How an antibody Fv meets an acetyltransferase, one replacement at a time

The target is a GNAT family acetyltransferase from Eubacteriales, possibly only one domain of the full protein. The binder is an antibody Fv, made of a heavy-chain variable domain (HC) and a light-chain variable domain (LC). Residues are numbered sequentially along each chain, not by an antibody scheme.

Target sequence: MTERQKNLIEKNLKAFVHNFGSIRIEKEDYGRGFYVFWPAESDSYIQYCYSIEYLDGWLYGCVQGKLRMKFTEKRECELYG

Starting Fv, heavy chain then light chain: VH: QVQLQQSDAELVKPGASVKISCKASGYNKTLYNIHWVKQKPEQGLEWIGYIKMDDGETKYNEKFKGKATLTADKSSSTAYMQLNSLTSEDSAVYFCKMTPGGYWGQGTTLTVSS VL: DIVMTQSQKFMSTSLGNRVSVTCKASQNIDDDLAWFQQKPGQSPKTLIYSATNRYSGVPDRFTGSGSGTDFTLTINNVQSEDLAEYFCQQSYDPNSTFGGGTKLEIK

In silico complex, binder last:
């Protein structure tokens, strides 16, 4: 993840961690996507984000969803769908 | 637990071909890659290439083009590496590795002996 | 190819000490660096991804640092089970490459 990408998501990442605890983000091999593991120690990812902008919006949407709505039993967050 | 189970050790003659398998279990996702890595005794690690399990797309280290062929059977969550025209230089331990997650197989020892 | 150089092939230390394993890339690789531990007769184990992030189950005495070309794996309070070889790997370029390894011995 580049310094620009880290800066882009910084605010929403901090908000996510504050509300949900630790998260692990792994970059896609030779691609633009990101795999999200939550909690950070999970064996498998819960979300694939196809771009840094999508990841930023996904983090934001999870926090907004918690503030206003219940999550599903699987604790998945949806941004655009 | 996520596990990568590789096929058993192989003893083969020069000029033969071998096919090593790597089966993923305990993983409920279909979007992941399997990398292959070569390790000779007293030597470092060499990246051979990867295959995307969802669509079969491959990338190869230039040094292994023509030597290695990577394939996948998505329905069985199994990746394969075929090594052709074997020589003593191909004697090594071969590992598979999953990304994301960073899980490693147990290794498959290949011995090429006349 | 991006050459990954681990300048020290062997390091020797005592229990409880702090050691640093270094890795230098021949060009900028951002933070696309992983650290691996390989104990004798075993497969590698991934310790660190994205230069600084520990995988689950990795003790917090393992710390990754650096970005760009210069990277360090620091082992604080070395334990007997840390007897292993340590490798770095870049995934910045499609043709991924490994460092030559650093063998850690414990007196």
């Amino acid at each position: 993840m580049t310094e620009r990408q880290k800066n882009l998501i910084e605010k929403n990442l901090k908000a996510f961690v504050h509300n949900f605890g630790s998260i692990r983000i792994e970059k896609e091999d030779y691609g633009r996507g990101f795999y999200v593991f939550w909690p950070a120690e999970s064996d498998s990812y819960i979300q694939y984000c196809y771009s840094i902008e999508y990841l930023d919006g996904w983090l934001y949407g999870c926090v907004q969803g918690k503030l206003r709505m219940k999550f599903t039993e699987k604790r998945e967050c949806e941004l655009y769908g | 637990q996520v596990q990568l189970q590789q096929s058993d050790a192989e003893l083969v003659k020069p000029g033969a071909s071998v096919k090593i398998s790597c089966k993923a279990s305990g993983y409920n996702k279909t979007l992941y890659n399997i990398h292959w890595v070569k390790q000779k005794p007293e030597q470092g690690l060499e990246w051979i290439g990867y295959i995307k399990m969802d669509d079969g797309e491959t990338k190869y280290n230039e040094k292994f083009k023509g030597k290695a062929t990577l394939t996948a059977d998505k329905s069985s969550s199994t990746a394969y590496m075929q090594l052709n025209s074997l020589t003593s230089e191909d004697s090594a331990v071969y590992f598979c590795k999953m990304t994301p997650g960073g899980y490693w197989g147990q290794g498959t020892t290949l011995t090429v002996s006349s | 190819d991006i050459v990954m150089t681990q300048s020290q092939k062997f390091m020797s230390t005592s229990l409880g000490n702090r050691v640093s394993v270094t890795c230098k890339a021949s060009q900028n690789i951002d933070d696309d660096l992983a650290w691996f531990q390989q104990k004798p007769g075993q497969s590698p184990k991934t310790l660190i991804y994205s230069a600084t992030n520990r995988y689950s189950g990795v003790p917090d005495r393992f710390t990754g640092s650096g970005s760009g070309t210069d990277f360090t794996l620091t082992i604080n309070n070395v334990q007997s089970e840390d007897l292993a070889e340590y490798f770095c790997q870049q995934s910045y370029d499609p043709n991924s490459t490994f460092g030559g390894g650093t063998k850690l011995e414990i007196k």

Everything said here about structure and binding comes from computational prediction; nothing has been measured in a laboratory.

In the starting model, the Fv sits on strands and loops of the target. The first heavy-chain loop, CDR-H1, runs along one side: HC Tyr27 touches the target's Ser44, HC Lys29 and HC Leu31 meet its Tyr45, and HC Asn33 and HC His35 hydrogen-bond to its Asp29. CDR-H3 places HC Pro100 among the target's Glu26, Tyr35, Phe37 and Tyr45, with HC Tyr103 against Asp43. The light chain covers the other side, where LC Tyr49 and LC Tyr55 lie on the target's Arg24 and Glu26, and LC Asp31 forms a salt bridge with its Lys6. Each variant below changes the best design so far, called the running best, and a replacement is kept only if the variant is predicted to improve on it.

Start at the tip of CDR-H3. Does HC G101I compromise binding? Yes, binding is predicted to be compromised. In the running best, the backbone of HC Gly101 hydrogen-bonds to the target's Glu26. With isoleucine, the model no longer places this residue with confidence. Glycine has no side chain, so the likely problem is the bulk that isoleucine adds.

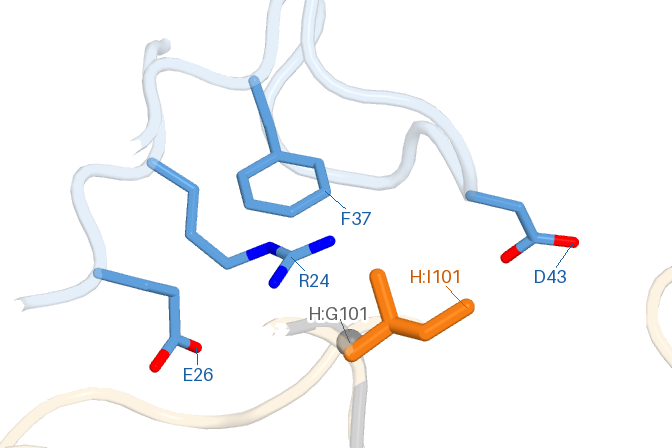
Close-up of HC G101I, with the old side chain in gray, the new one in orange, and the target's Arg24, Glu26, Phe37 and Asp43 in blue. Only one of the repeated predictions is pictured each time, with dashes for its possible hydrogen bonds; the text follows the consensus of the predictions, so the two can differ.

One residue earlier in the same loop, does the HC P100H variant represent an improvement in binding to the target? No, the prediction is a regression. HC Pro100 lies against the target's Glu26, Tyr35, Phe37 and Tyr45, a largely aromatic surface. HC His100 has no reliable position in the model. Histidine is larger and more polar than proline, which may suit this surface less well.

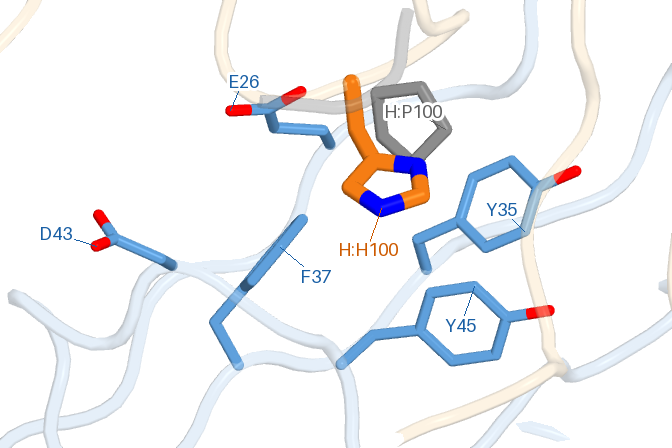
Close-up of HC P100H, showing the target's Glu26, Tyr35, Phe37, Asp43 and Tyr45.

Should the HC N28T variant, changed in CDR-H1, be considered a downgrade from the running best? No, it is predicted to be essentially a lateral move. HC Asn28 only grazes the target's Ser44, and HC Thr28 makes no lasting contact at all. So little was there to lose that the flat result is unsurprising.

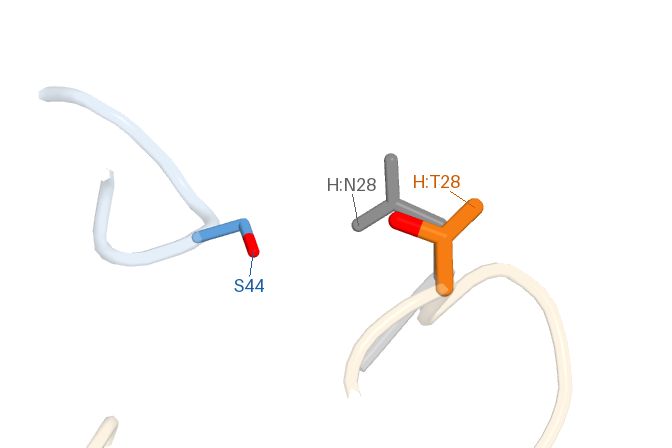
Close-up of HC N28T, showing the target's Ser44.

Back in CDR-H3, does HC T99N weaken binding? No, binding is predicted to stay intact. HC Thr99 hydrogen-bonds to the target's Asp29. HC Asn99 instead hydrogen-bonds to the backbone of Lys27 and Asp29 and also touches Asp29. Around it, HC His35 gains contact with the target's Tyr30, while HC Asn33 loses its hydrogen bond to Asp29 and HC Leu31 its contact with Tyr35. Both side chains are small and polar, and the gains and losses seem roughly to cancel.

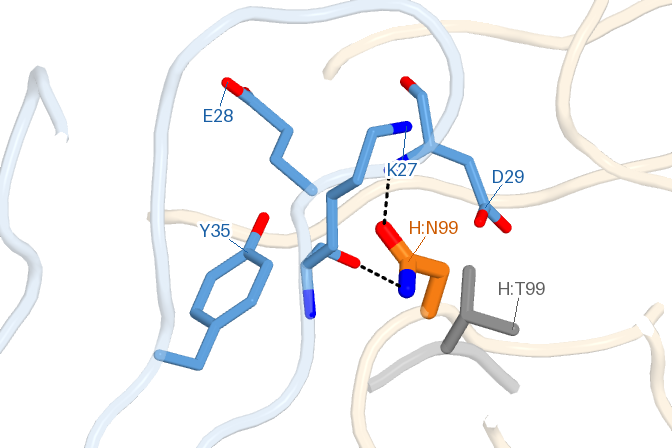
Close-up of HC T99N, showing the target's Lys27, Glu28, Asp29 and Tyr35.

Does the HC P100G variant, at the proline already seen, bind the target better? No; this is a regression, and a large one by prediction. HC Pro100 touches Glu26, Tyr35, Phe37 and Tyr45 on the target, and HC Gly100 cannot be placed with confidence. Glycine removes the side chain and is more flexible than proline, so losing both packing and stiffness is a plausible cause.

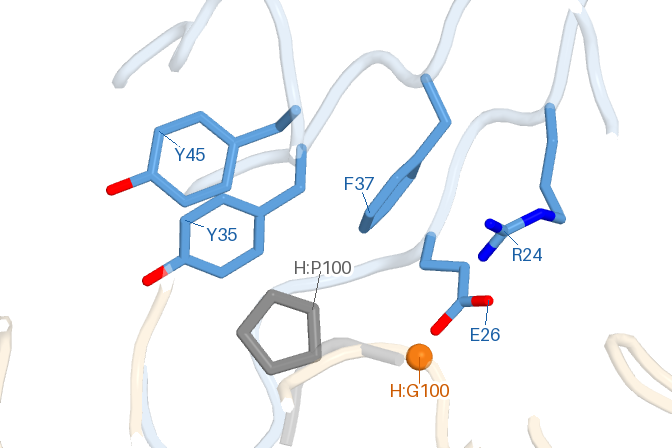
Close-up of HC P100G, showing the target's Arg24, Glu26, Tyr35, Phe37 and Tyr45.

Now the light chain, in CDR-L3. Is the LC P94Y variant a downgrade from the running best? No, it is expected to be a sideways step. LC Pro94 makes a backbone hydrogen bond to the target's Tyr30 and rests against it, and LC Tyr94 does both as well. A bond made by the backbone need not depend on the side chain, which fits the unchanged result.

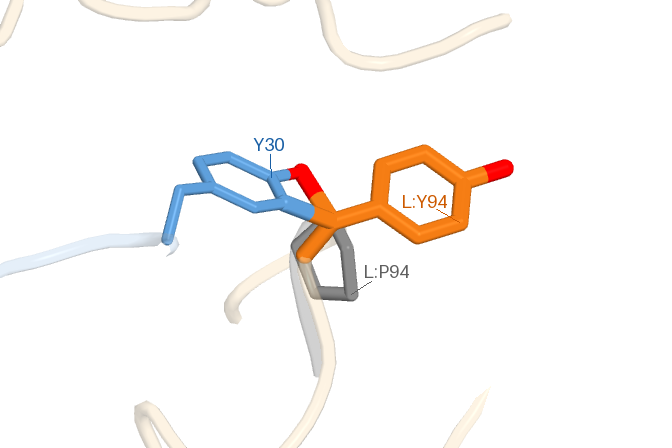
Close-up of LC P94Y, showing the target's Tyr30.

Does LC Y55R, in CDR-L2, compromise binding? It doesn't, as far as the model can tell; binding is predicted to hold steady. LC Tyr55 lies on the target's Arg24 and Glu26 and hydrogen-bonds to Glu26. LC Arg55 keeps only the contact with Arg24, where two positive charges now sit close together. That looks unfavorable, yet no penalty appears. LC Asp32 gains a hydrogen bond to the backbone of the target's Met1, which may help to compensate.

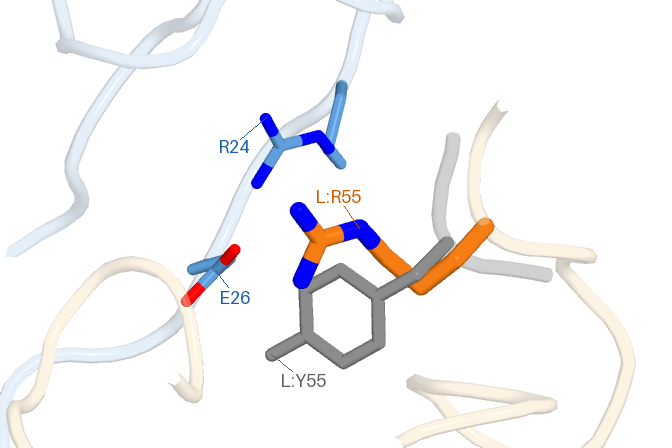
Close-up of LC Y55R, showing the target's Arg24 and Glu26.

Return to the middle of CDR-H1. Does the HC L31K variant represent an improvement in binding to the target? Yes, an improvement is predicted, and lysine at HC 31 joins the running best. HC Leu31 rests on the target's Tyr35 and Tyr48 and makes a backbone hydrogen bond to Tyr45. HC Lys31 keeps all of this and adds a salt bridge with Glu28. The new pairing of opposite charges is the likely source of the gain.

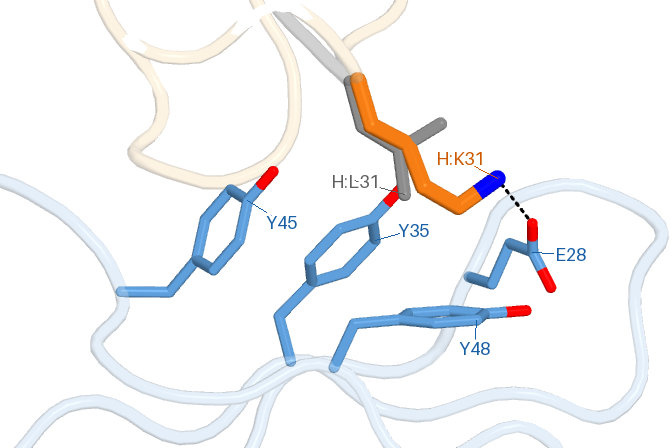
Close-up of HC L31K, showing the target's Glu28, Tyr35, Tyr45 and Tyr48.

Two residues before it, should HC K29F be considered a downgrade from the running best? Yes, it is a predicted downgrade. HC Lys29 touches the target's Tyr45 and hydrogen-bonds to its backbone. HC Phe29 touches both Ser44 and Tyr45 but has no polar group to make that bond. Other contacts go too, including the one between HC Asn33 and Asp29. The lost polar interaction probably matters more than the added ring.

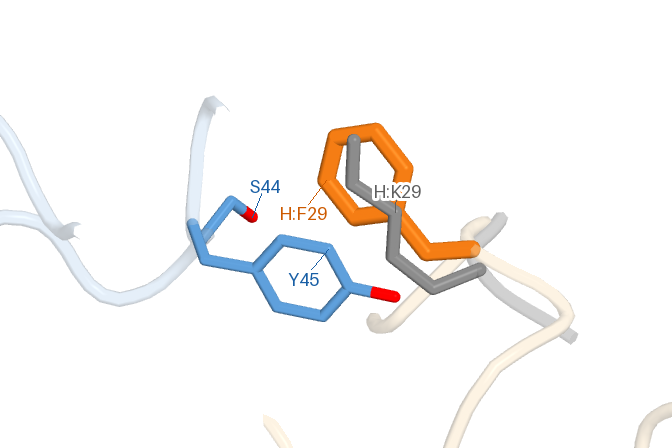
Close-up of HC K29F, showing the target's Ser44 and Tyr45.

With lysine now at HC 31, does LC Y55R do any harm? No, binding is again predicted to be intact. As before, arginine gives up the tyrosine's contacts with the target's Glu26 and sits near the like-charged Arg24. LC Asp31 gains contact with Met1, while HC Tyr50 loses touch with Asp29 and HC Lys59 with Tyr30. The contacts alone do not explain why these losses cost nothing, but the outcome is the same in both backgrounds.

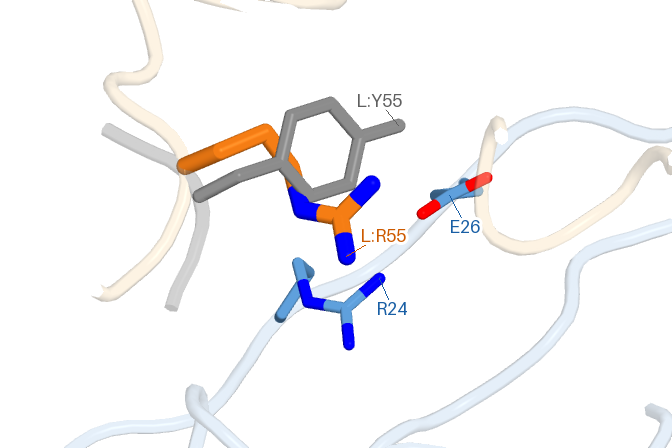
Close-up of LC Y55R in the background carrying HC Lys31, showing the target's Arg24 and Glu26.

Next to it in CDR-L2, is the LC S56W variant any improvement? No; binding is predicted to be neither better nor worse. LC Ser56 touches the target's Glu41 and hydrogen-bonds to its backbone. LC Trp56 keeps the contact but not the bond. The larger aromatic surface may offset the missing hydrogen bond.

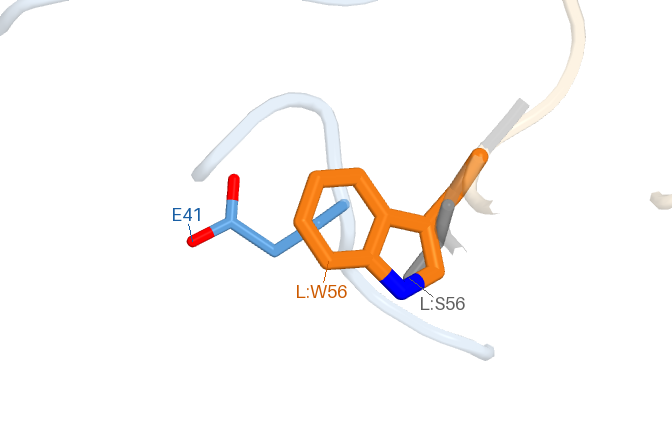
Close-up of LC S56W, showing the target's Glu41.

Is HC K29L, back in CDR-H1, a step down from the running best? Yes, a downgrade is predicted. HC Leu29 still touches the target's Tyr45 but loses the hydrogen bond to its backbone. HC Thr99 gains contact with Asp29 as HC Tyr50 loses it. Leucine is nonpolar, so it cannot replace what the lysine's charged end provides.

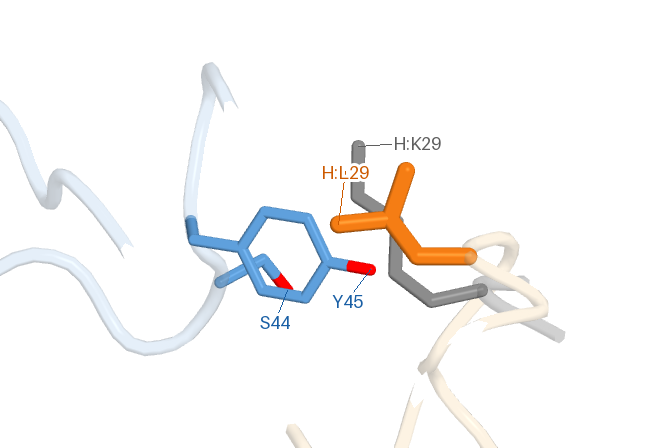
Close-up of HC K29L, showing the target's Ser44 and Tyr45.

LC Tyr49 is a framework residue that reaches the target. Does LC Y49R compromise binding? Yes, the prediction is that it does. In the running best, LC Tyr49 lies on the target's Arg24. LC Arg49 turns to Glu26 and forms a salt bridge with it, but HC Tyr50 and HC Lys59 lose their contacts with Asp29 and Tyr30. A new salt bridge is evidently no guarantee of a gain; here the lost aromatic contact may outweigh it.

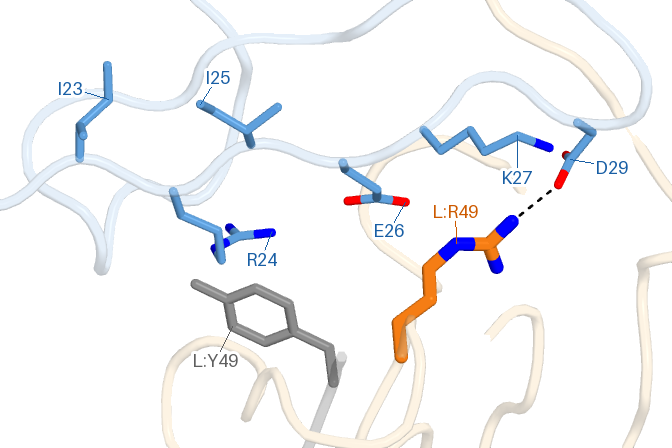
Close-up of LC Y49R, showing the target's Ile23, Arg24, Ile25, Glu26, Lys27 and Asp29.

Does the HC Y27A variant, at the start of CDR-H1, bind any better? No; it is predicted to be neither better nor worse. HC Tyr27 rests on the target's Ser44, and HC Ala27, with its very small side chain, has no lasting contact. HC Lys29 also loses its hydrogen bond to the backbone of Tyr45, while HC Tyr103 gains one to Asp43. The aromatic ring at HC 27 seems to contribute little.

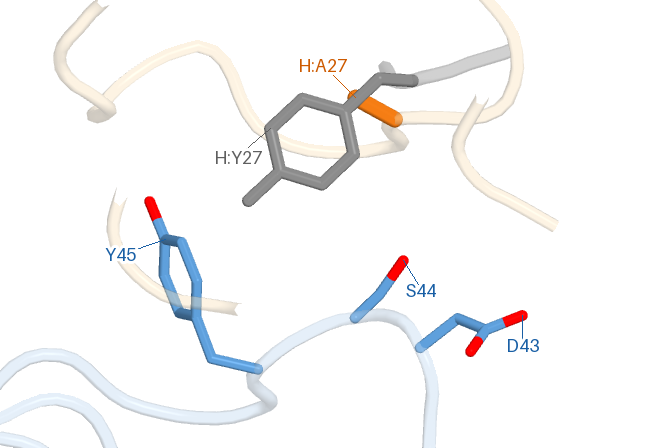
Close-up of HC Y27A, showing the target's Asp43, Ser44 and Tyr45.

Should the HC Y103F variant, in CDR-H3, be considered a downgrade from the running best? No, it is a predicted upgrade, and phenylalanine at HC 103 is carried forward. HC Tyr103 touches the target's Asp43 and hydrogen-bonds to its backbone. HC Phe103 keeps the contact without the bond. The contacts do not show where the gain comes from; one possibility is that the tyrosine's polar hydroxyl costs more to bury than its bond returns.

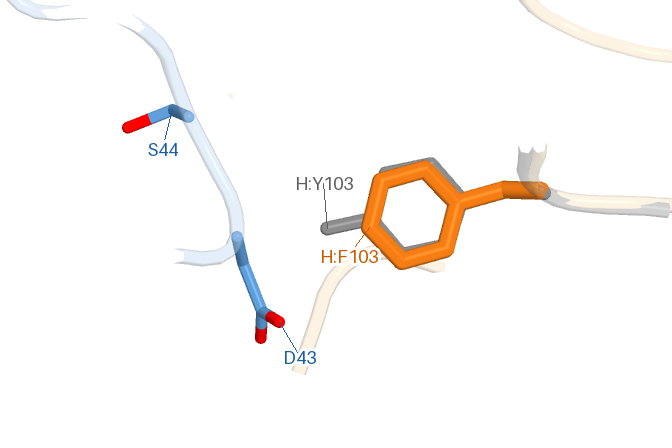
Close-up of HC Y103F, showing the target's Asp43 and Ser44.

Does HC K29Y compromise binding? Yes, it is predicted to. Tyrosine has a polar group, unlike phenylalanine and leucine, and HC Tyr29 touches both Ser44 and Tyr45 on the target. Still, the hydrogen bond to the backbone of Tyr45 is gone, and HC Tyr27 loses its contact with Ser44. An uncharged ring does not appear to stand in for lysine here.

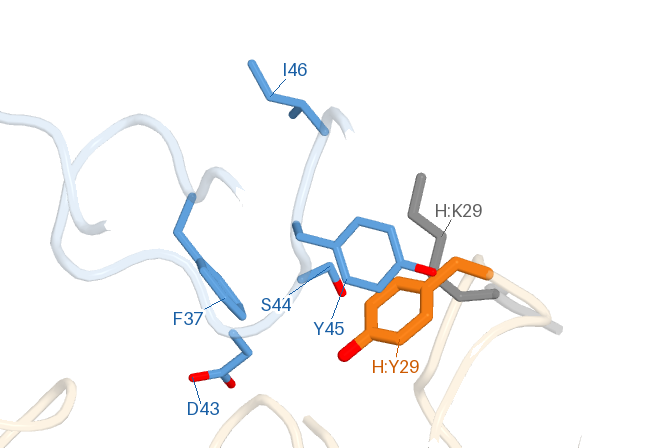
Close-up of HC K29Y, showing the target's Phe37, Asp43, Ser44, Tyr45 and Ile46.

In CDR-L3, does the LC Y92D variant represent an improvement in binding to the target? Yes, an improvement is predicted, and aspartate at LC 92 is kept. LC Tyr92 makes no lasting contact, and LC Asp92 only just reaches the target's Lys27 and Tyr30. The negative charge near Lys27 may help, though the model shows no salt bridge between them. Nearby, LC Asp30 gains contact with Thr2, and LC Asp32 gains contact with Lys27 and a hydrogen bond to the backbone of Met1.

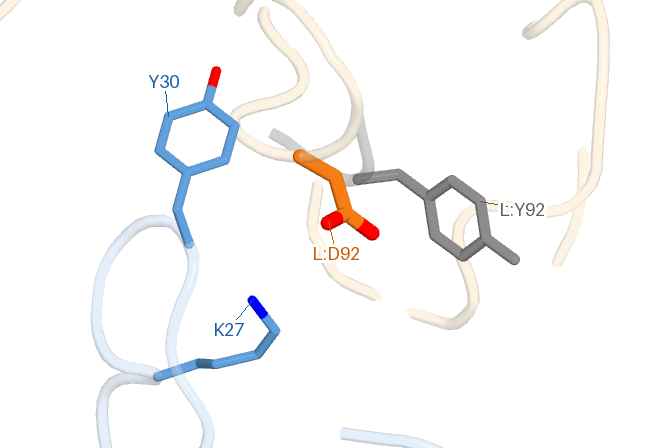
Close-up of LC Y92D, showing the target's Lys27 and Tyr30.

Finally, is HC K31L, which puts the original leucine back, a downgrade from the running best? Yes, a downgrade is predicted. HC Leu31 keeps the contacts with the target's Tyr35 and Tyr48 and the backbone hydrogen bond to Tyr45; only the salt bridge with Glu28 is lost. This mirrors the earlier exchange and again points to the lysine's charge.

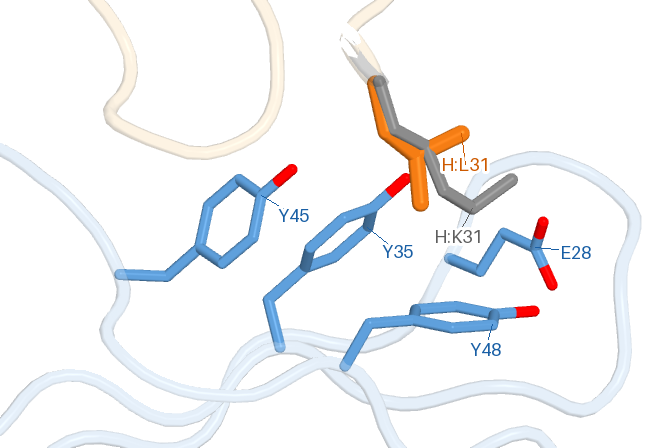
Close-up of HC K31L, showing the target's Glu28, Tyr35, Tyr45 and Tyr48.

The overall best is therefore the running best before that last variant, the starting Fv with HC L31K/Y103F and LC Y92D. It is predicted to bind far better than the start.

Final Fv, heavy chain then light chain: VH: QVQLQQSDAELVKPGASVKISCKASGYNKTKYNIHWVKQKPEQGLEWIGYIKMDDGETKYNEKFKGKATLTADKSSSTAYMQLNSLTSEDSAVYFCKMTPGGFWGQGTTLTVSS VL: DIVMTQSQKFMSTSLGNRVSVTCKASQNIDDDLAWFQQKPGQSPKTLIYSATNRYSGVPDRFTGSGSGTDFTLTINNVQSEDLAEYFCQQSDDPNSTFGGGTKLEIK

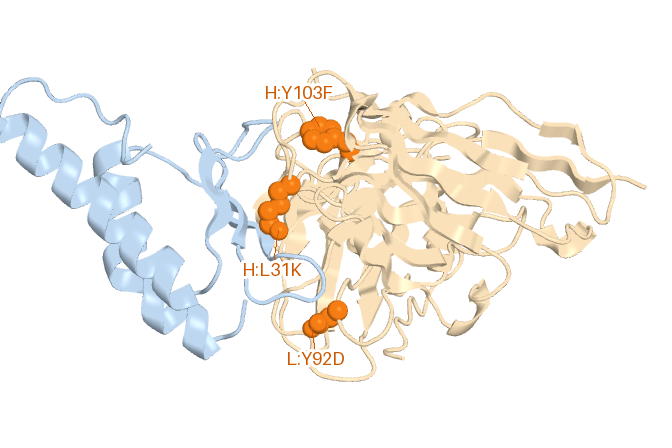
The whole final complex, with the target in pale blue, the binder in pale orange, and the side chains that differ from the start as orange spheres.

What does this target want from a binder, as far as the predictions go? At the tip of CDR-H3, they favor proline at HC 100, against Glu26 and the aromatic Tyr35, Phe37 and Tyr45, followed by glycine at HC 101. Histidine or glycine at the first position, or isoleucine at the second, is best avoided.

In CDR-H1, they favor lysine at two positions. At HC 31, it can pair with Glu28 while resting on Tyr35 and Tyr48, and exchanges in both directions support it over leucine. At HC 29, phenylalanine, leucine and tyrosine all do worse. The hydrogen bond to the backbone of Tyr45 is a likely reason but not a complete one, since HC Y27A also loses it at no predicted cost.

An aromatic side chain suits HC 103, beside Asp43, with phenylalanine preferred to tyrosine. On the light chain, tyrosine is favored over arginine at LC 49, beside Arg24, even though arginine finds a salt bridge. Aspartate is favored over tyrosine at LC 92, near Lys27, for reasons that remain less certain.

Other positions look tolerant of the replacements tried: HC 27, 28 and 99, and LC 55, 56 and 94. HC Asn33, HC His35 and LC Asp31 also make polar contacts with the target, but they were never varied, so their importance remains open. The broader lesson is to add charge where an opposite charge is within reach and existing contacts survive, and not to judge a replacement by its number of hydrogen bonds alone.